Q: What are the target and the starting design, and how do they sit together?

The target, a bacterial HNH domain-containing protein or one domain of it: MKNNYGLPKTELQKIFERDKVCVYCKKKMLGHISDNPRSDWYTIEHLNYLPPWNNPSTVTICCWGCNSSRGNKKIRDWFKTPYCLDKNINEKTVSKFVYRYISDVEDRK

The starting nanobody: QVQLQESGGGLVQAGGSLRLTCALSERIADFIELGWFRQPPGKEREFVASLIVFRGSTHYTDSVKGRFTISRDNAENTLYLQMNSLKTEDTAVYYCAAVDIDSSGSNPGYIYWGQGTQVTVSS

Here is the predicted structure of the unmutated complex.
Amino acid sequence: MKNNYGLPKTELQKIFERDKVCVYCKKKMLGHISDNPRSDWYTIEHLNYLPPWNNPSTVTICCWGCNSSRGNKKIRDWFKTPYCLDKNINEKTVSKFVYRYISDVEDRK
Amino acid sequence: QVQLQESGGGLVQAGGSLRLTCALSERIADFIELGWFRQPPGKEREFVASLIVFRGSTHYTDSVKGRFTISRDNAENTLYLQMNSLKTEDTAVYYCAAVDIDSSGSNPGYIYWGQGTQVTVSS
Repeated sequence: MKNNYGLPKTELQKIFERDKVCVYCKKKMLGHISDNPRSDWYTIEHLNYLPPWNNPSTVTICCWGCNSSRGNKKIRDWFKTPYCLDKNINEKTVSKFVYRYISDVEDRK
Repeated sequence: QVQLQESGGGLVQAGGSLRLTCALSERIADFIELGWFRQPPGKEREFVASLIVFRGSTHYTDSVKGRFTISRDNAENTLYLQMNSLKTEDTAVYYCAAVDIDSSGSNPGYIYWGQGTQVTVSS
């Protein structure tokens, strides 16, 4: 059975094992079958916000609050928003995977 | 197809214990979330406990914290709910639930349900 994003199950498992906390705000994330606020639930985050959606090099896990706040903004532009300033989200506090993506992809454009 | 089968329900006196078992027809690694829900008499189904499979992290509704423990056995493809210090308010049909890993980005994702097992706590 194909997943909703076209990634193999083994790749999804690796991504979930890598991104144990929100890649942006670093808080603990909760599952969807729970009674906690949706803003704390994990969700799939596409760093480039573009197809193909099945590229594991651009797929991360973040909390729904960060995903919703970022939307389709470029990550460095999103860092300038009040949401990120209030939560101390910046290139020095995000996960290594996100930092490398910014350096390798966004900064080189 | 994916099947979940609960067992271990029954009649127990308040203060007693029961252990519920949920047998999964697929490997635990094929799911991203596992959990237990309950439906008290005349009420809607409500959340009890859950875990995220790859992390083993758990979450409980407030009314069962410290009394109930969710756990699993990957080799046996089995989910458990250990229920201690049972109260009459815990009387319900208990359902196990699983979220397919392929639904991990959906909101809501697809949830597989068991048939339920009755737990009755007498005073």

A: All structures and binding outcomes here are computed, not measured. Numbering is sequential along each chain, not an antibody scheme. The binder's CDR1 and CDR3 meet the target helix bearing Lys9, Gln13 and Phe16. CDR2 reaches target Lys20 and Tyr42, while framework residues help cover the loop around target Ile33.

Q: What happens with Phe54Lys and Asp102Tyr?

A: Binder Phe54 rests on target Phe16 and Glu17, and Asp102 on target Asn3 and Lys9. Predicted affinity is far lower, with no reliable pose. Losing an aromatic contact or an acid near lysine could each be responsible.

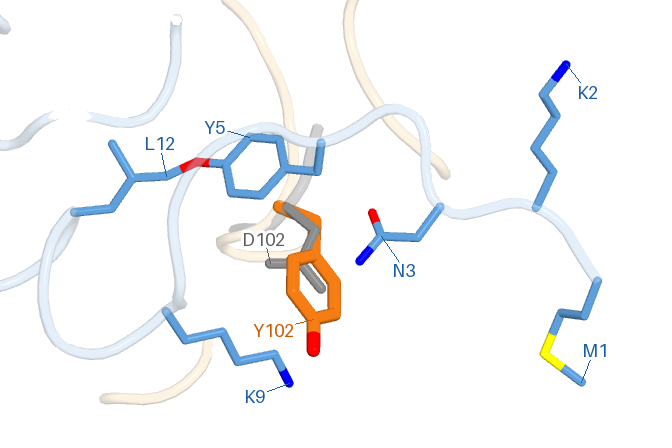
Asp102Tyr near target Lys2, Asn3 and Lys9, with the old side chain gray, the new one orange and target residues blue. Throughout, dashed lines are the polar contacts of just the one model drawn; the discussion ignores those that don't recur across predictions.

Q: And Asp102Tyr with Glu33Gln and Val99Ser?

A: Binder Glu33 hydrogen-bonds to target Tyr42 and the backbone of His32 and Ile33; Val99 touches that same Ile33. This variant has much lower predicted affinity and no dependable placement. The recurring Asp102Tyr is a suspect, but is not isolated.

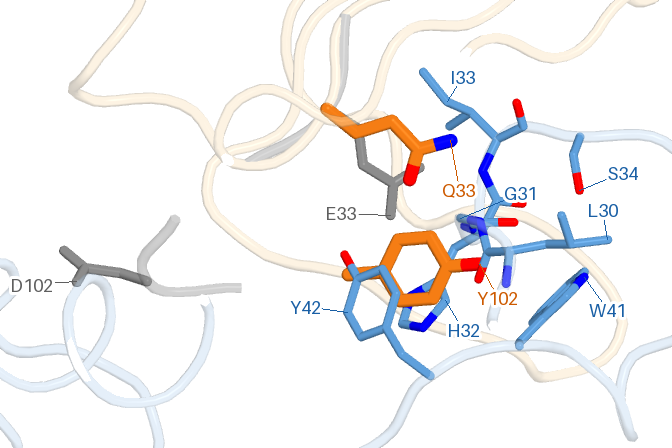
Asp102Tyr and Glu33Gln, laid onto the earlier pose, with target His32, Ile33 and Tyr42.

Q: What about Ile52Leu, Val99Ile and Asp102Glu?

A: Binder Ile52 lies against target Gly31 and Tyr42; the other two sit as before. Predicted affinity is higher, and all three enter the working design. Leu52 covers target Leu30 and Gly31, while Ile99 only grazes Tyr42. Glu102 forms a salt bridge with target Lys2 and a backbone hydrogen bond with Asn4. Its longer reach may help, though credit cannot be divided.

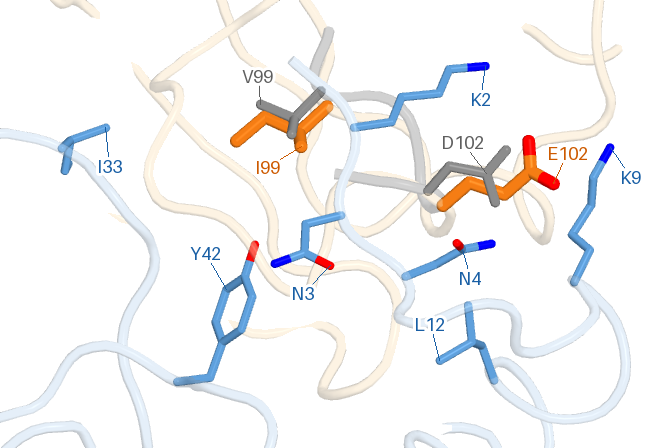
Asp102Glu and Val99Ile with target Lys2, Asn4, Lys9 and Tyr42.

Q: How do Ala29Ser and Leu52Ser fare?

A: Binder Ala29 bonds through its backbone to target Gln13, and Leu52 covers target Leu30 and Gly31. The pair lowers predicted affinity. Ser29 keeps the bond, but Ser52 finds no stable partner, suggesting that lost nonpolar contact matters.

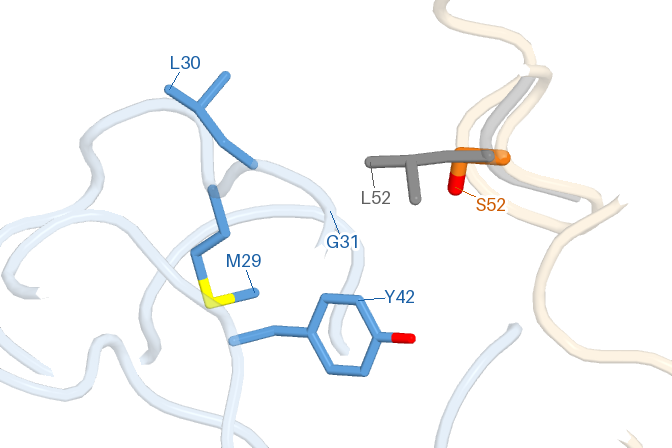
Leu52Ser beside target Leu30 and Gly31.

Q: What does Asp30Thr do?

A: Binder Asp30 has a salt bridge to target Lys9 and a hydrogen bond to Gln13. Predicted affinity comes out lower. Neutral threonine only brushes both, so the carboxylate probably anchors CDR1 to this helix.

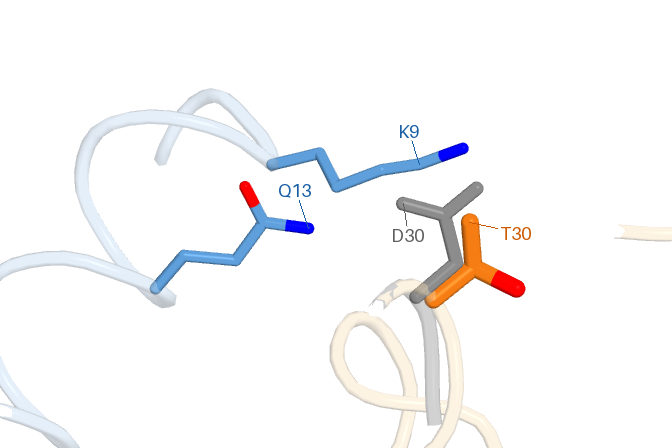
Asp30Thr with target Lys9 and Gln13.

Q: Suppose two acids are shortened, with Glu33Asp and Glu102Asp?

A: Binder Glu33 bonds to target Tyr42 and the His32 backbone; Glu102 engages target Lys2, Asn4 and Lys9. Predicted affinity is about the same, and the working design stands. Asp33 keeps both bonds. Asp102 loses the salt bridge but stays against target Lys2 and Lys9, so charge may matter more than length.

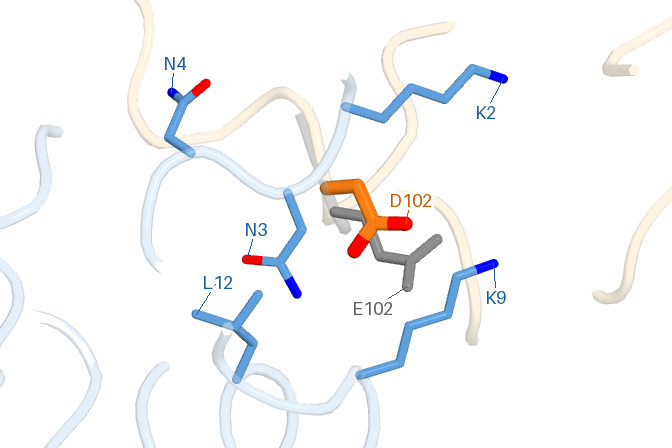
Glu102Asp among target Lys2, Asn4 and Lys9.

Q: What follows from Asp100Tyr and Ile101Ala?

A: Binder Asp100 hardly reaches target Lys2, whereas Ile101 nestles among target Lys9, Leu12, Gln13 and Phe16. The predicted affinity is lower. Tyr100 has no consistent contact, Ala101 just grazes target Leu12, and the pose shifts, breaking CDR1's bonds to Gln13. Alanine probably underfills this site.

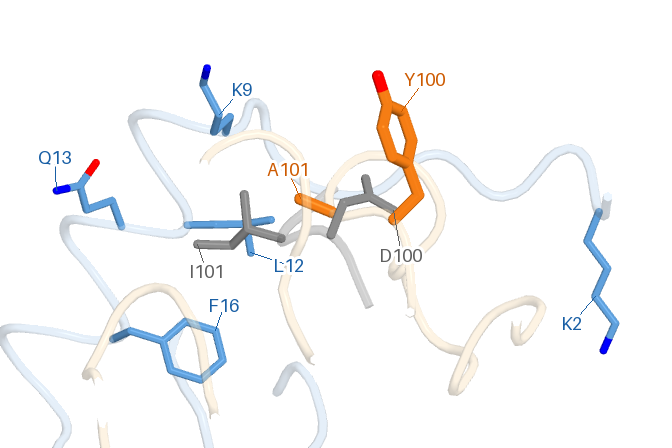
Ile101Ala and Asp100Tyr with target Lys2, Leu12 and Phe16.

Q: And Glu102Lys alone?

A: Binder Glu102 pairs with target Lys2 and lies against Lys9. Reversing its charge gives far lower predicted affinity and no trustworthy pose. Repulsion from those lysines is the likely cause.

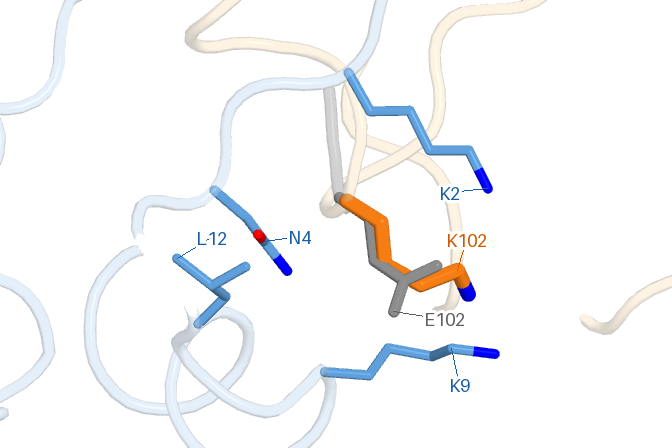
Glu102Lys, laid onto the earlier pose, near target Lys2 and Lys9.

Q: What about Arg55Tyr?

A: Binder Arg55 lies along target Lys20 and Lys28, close to the latter's positive charge. Predicted affinity is higher, so Tyr55 joins the working design. It contacts target Phe16, Lys20 and Met29 and hydrogen-bonds to the Asp19 backbone, while binder Phe54 gains a backbone bond to target Lys20. Relieving repulsion and adding nonpolar contact plausibly both help.

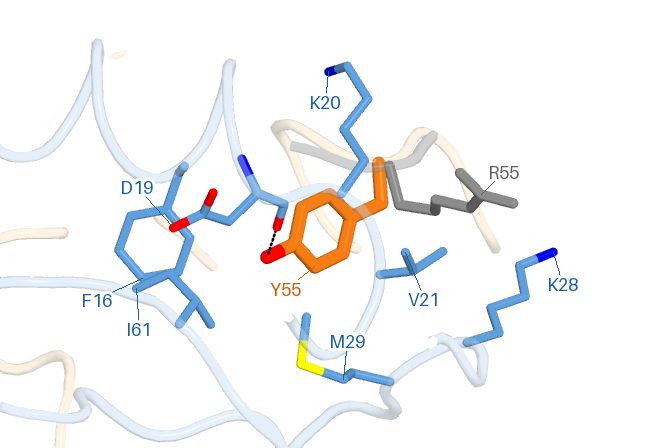
Arg55Tyr with target Phe16, Asp19, Lys20, Lys28 and Met29.

Q: How does Phe54Ala with Ser104Asn compare?

A: Binder Phe54 spans target Gln13, Phe16 and Glu17, and Ser104 also touches Phe16. The variant is lower in predicted affinity. Ala54 retains target Phe16 and the backbone bond to Lys20, while Asn104 moves to target Ile44. Thinner coverage of the helix may explain it.

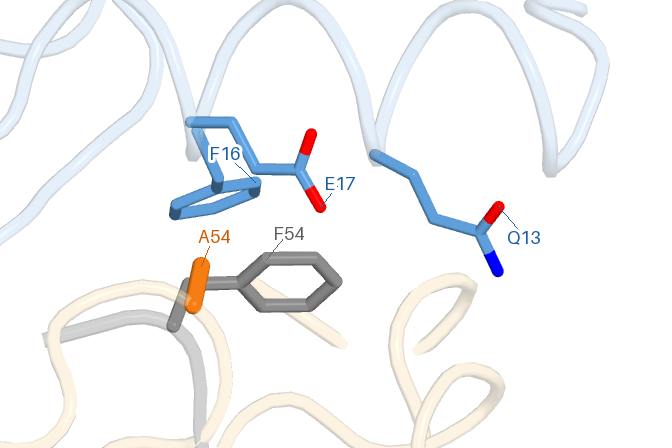
Phe54Ala beside target Gln13, Phe16 and Glu17.

Q: What of Tyr55Trp, Ile101Val and Glu102Tyr?

A: Binder Tyr55 bonds to the target's Asp19 backbone, Ile101 sits on the helix, and Glu102 meets target Lys9. Together the mutations give lower predicted affinity. Trp55 adds target Tyr42 and Ile61, but Val101 keeps only Leu12, and Tyr102 moves to target Asn3, Tyr5 and Gly6. The pose shifts and CDR1 releases target Gln13, so CDR3's changes may mask any benefit from tryptophan.

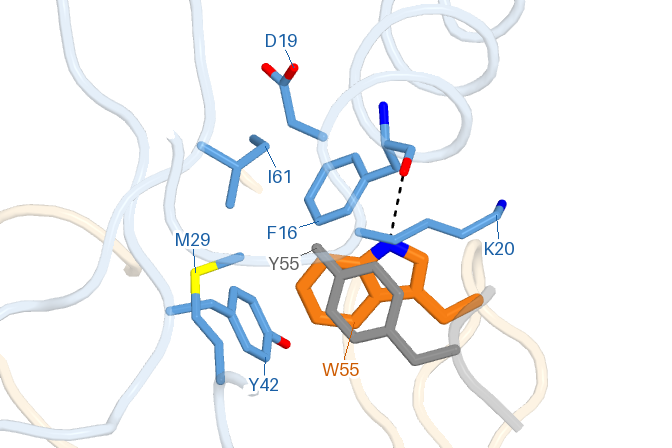
Tyr55Trp with target Phe16, Met29, Tyr42 and Ile61.

Q: And Ile101Tyr with Ser106Arg?

A: Binder Ile101 fits between target Lys9 and Phe16, and Ser106 hydrogen-bonds to target Asn3. Predicted affinity falls far lower. In a shifted pose, Tyr101 holds only target Leu12 and Arg106 bonds to target Tyr49. The ring may fit poorly, or arginine may draw the loop away.

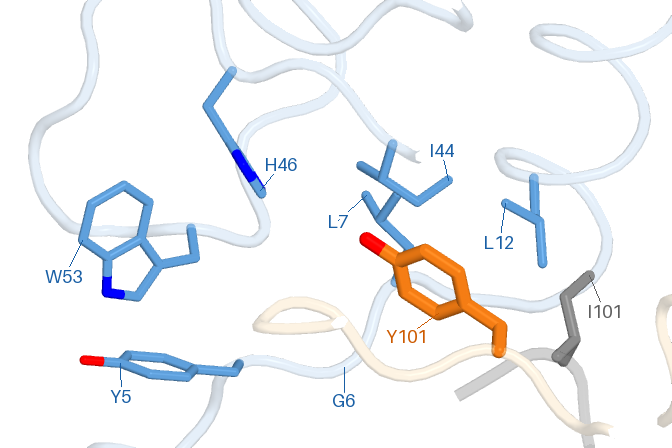
Ile101Tyr, with the old binder laid onto the new pose, near target Tyr5, Leu12 and Ile44.

Q: What does Ser103Pro do?

A: Binder Ser103 has just a glancing contact with target Lys2. Predicted affinity is much lower. Pro103 lands on target His32, and the repositioned binder loses CDR1's contacts with Gln13 and Phe16. Serine's own contact cannot explain this; proline's restricted backbone probably reshapes CDR3.

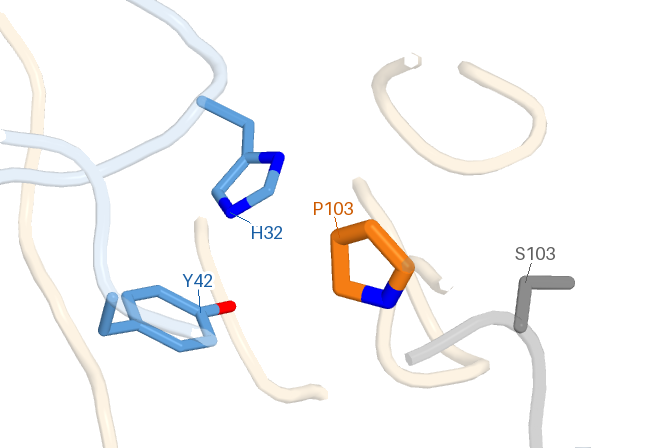
Ser103Pro, with the old binder laid onto the new pose, near target His32 and Tyr42.

Q: What about Ala29Thr, Ile32Asp and Pro108Thr?

A: Binder Ala29 bonds to target Gln13, Ile32 leans on target Phe16 and Tyr42, and Pro108 on target Trp41. The result is far lower predicted affinity. The pose moves, both threonines make only faint contact, and Asp32 pairs with target Lys9 as binder Asp30 loses that bridge. A charge may be unwelcome between the two rings.

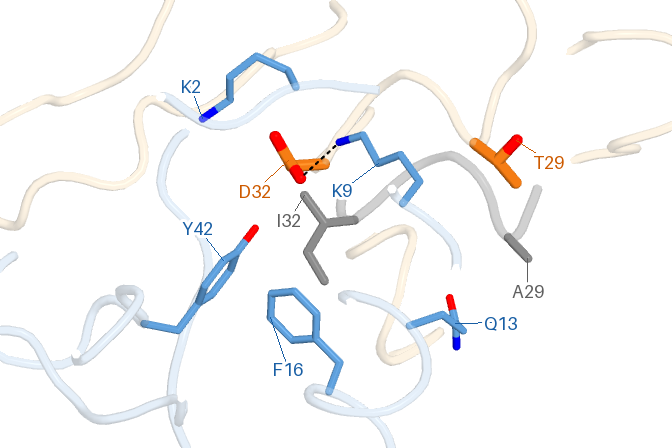
Ile32Asp and Ala29Thr with target Lys9, Gln13, Phe16 and Tyr42.

Q: And Tyr55Met?

A: Binder Tyr55 touches target Phe16, Lys20 and Met29 and bonds to the Asp19 backbone. Predicted affinity is essentially unchanged, so tyrosine stays. Methionine loses the bond but keeps those three neighbours and adds target Tyr42. Uncharged bulk seems to suffice.

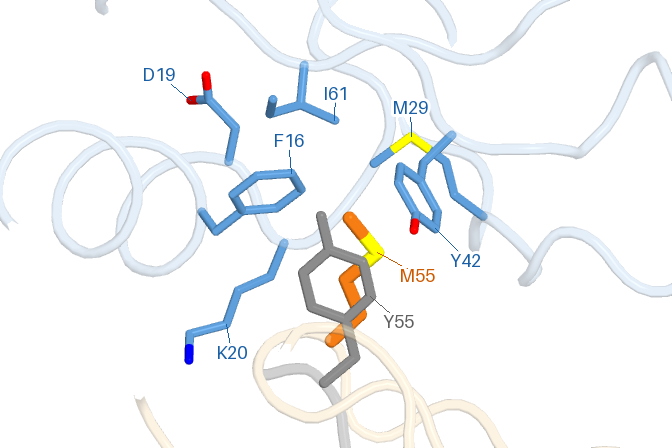
Tyr55Met with target Phe16, Lys20, Met29 and Tyr42.

Q: How do Leu52Arg, Ser57Lys and Asn107Tyr fare?

A: Binder Leu52 covers target Leu30 and Gly31, Ser57 has no regular partner, and Asn107 skims target Asn3 and His32. Predicted affinity ends up lower. Arg52 trades its contacts for target Tyr42 and the Met29 backbone, Tyr107 adds little, and Lys57 approaches target Lys28. Added positive charge probably suits this edge poorly.

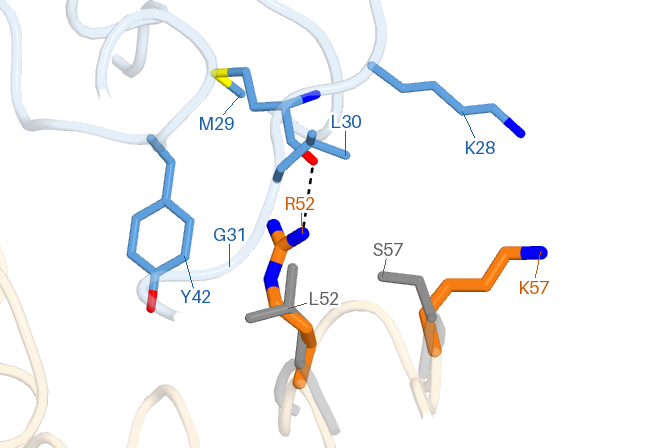
Leu52Arg and Ser57Lys with target Lys28, Met29 and Tyr42.

Q: What about Ile101Val with Ser103Glu?

A: Binder Ile101 lies on the helix, while Ser103 scarcely meets target Lys2. This pair has far lower predicted affinity. Val101 leaves the helix for target Asn3, and Glu103 finds no lasting partner. Every replacement of Ile101 loses helix contact, though always alongside other mutations.

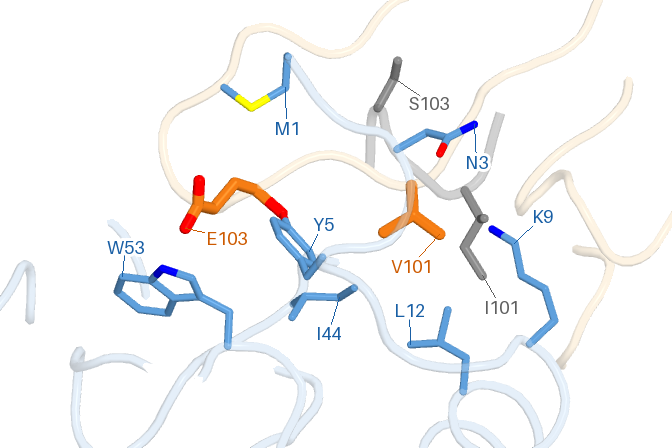
Ile101Val and Ser103Glu, with the old binder laid onto the new pose, near target Asn3, Lys9 and Leu12.

Q: And Ile32Thr with Pro108Ser?

A: Binder Ile32 rests on target Phe16 and Tyr42, and Pro108 on target Trp41. Predicted affinity is higher, and both are kept. Thr32, branched like isoleucine, holds both rings and adds a hydrogen bond to target Tyr42. Ser108 only brushes target Met1, but binder Glu33, Ile99 and Asn107 gain interactions with target His32. The new bond or a freer CDR3 could be responsible.

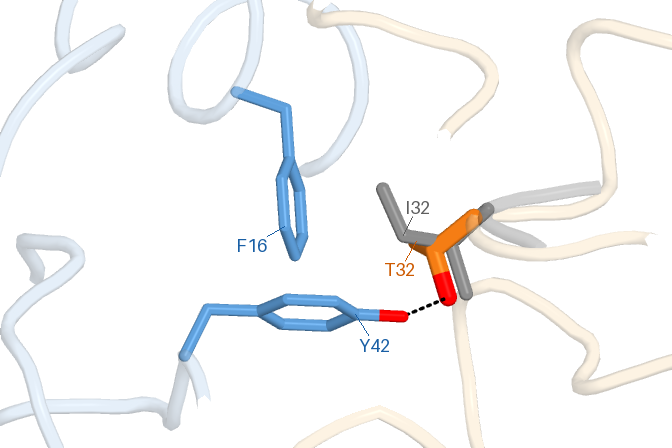
Ile32Thr beside target Phe16 and Tyr42.

Q: Which design is best overall?

A: That variant, carrying Ile32Thr, Ile52Leu, Arg55Tyr, Val99Ile, Asp102Glu and Pro108Ser. Its interface is confidently modelled, and its predicted affinity is far higher than the starting design's.

Its sequence: QVQLQESGGGLVQAGGSLRLTCALSERIADFTELGWFRQPPGKEREFVASLLVFYGSTHYTDSVKGRFTISRDNAENTLYLQMNSLKTEDTAVYYCAAIDIESSGSNSGYIYWGQGTQVTVSS

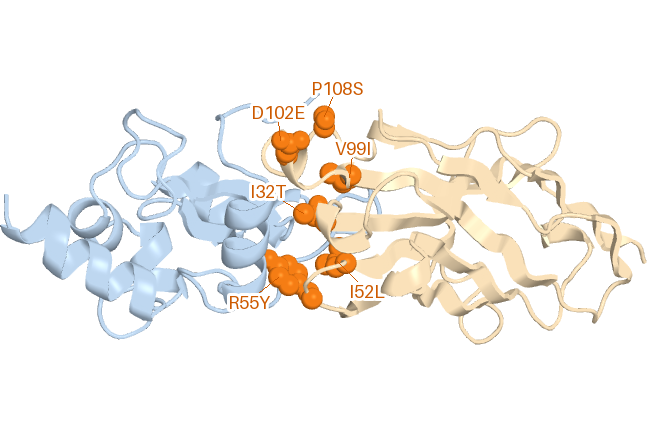
The whole final complex, target pale blue and binder pale orange, with side chains that differ from the start as orange spheres.

Q: What does this target want from a binder?

A: The predictions favor acids at binder positions 30 and 102, facing target Lys9 and Lys2, with Asp30 also bonding to Gln13. They favor nonpolar cover around target Phe16: isoleucine at binder position 101, phenylalanine at 54, and tyrosine or methionine at 55. Binder Leu52 suits target Leu30 and Gly31, while threonine at 32 and an acid at 33 supply hydrogen bonds around target Tyr42 and His32.

Single mutations argue against lysine at binder position 102, arginine at 55, proline at 103 and losing the acid at 30. Less certainly, since the mutations come in combinations, the predictions disfavor resizing Ile101, shrinking Leu52 or Phe54, tyrosine at 102, charge at 32, and further positive charge near target Lys28.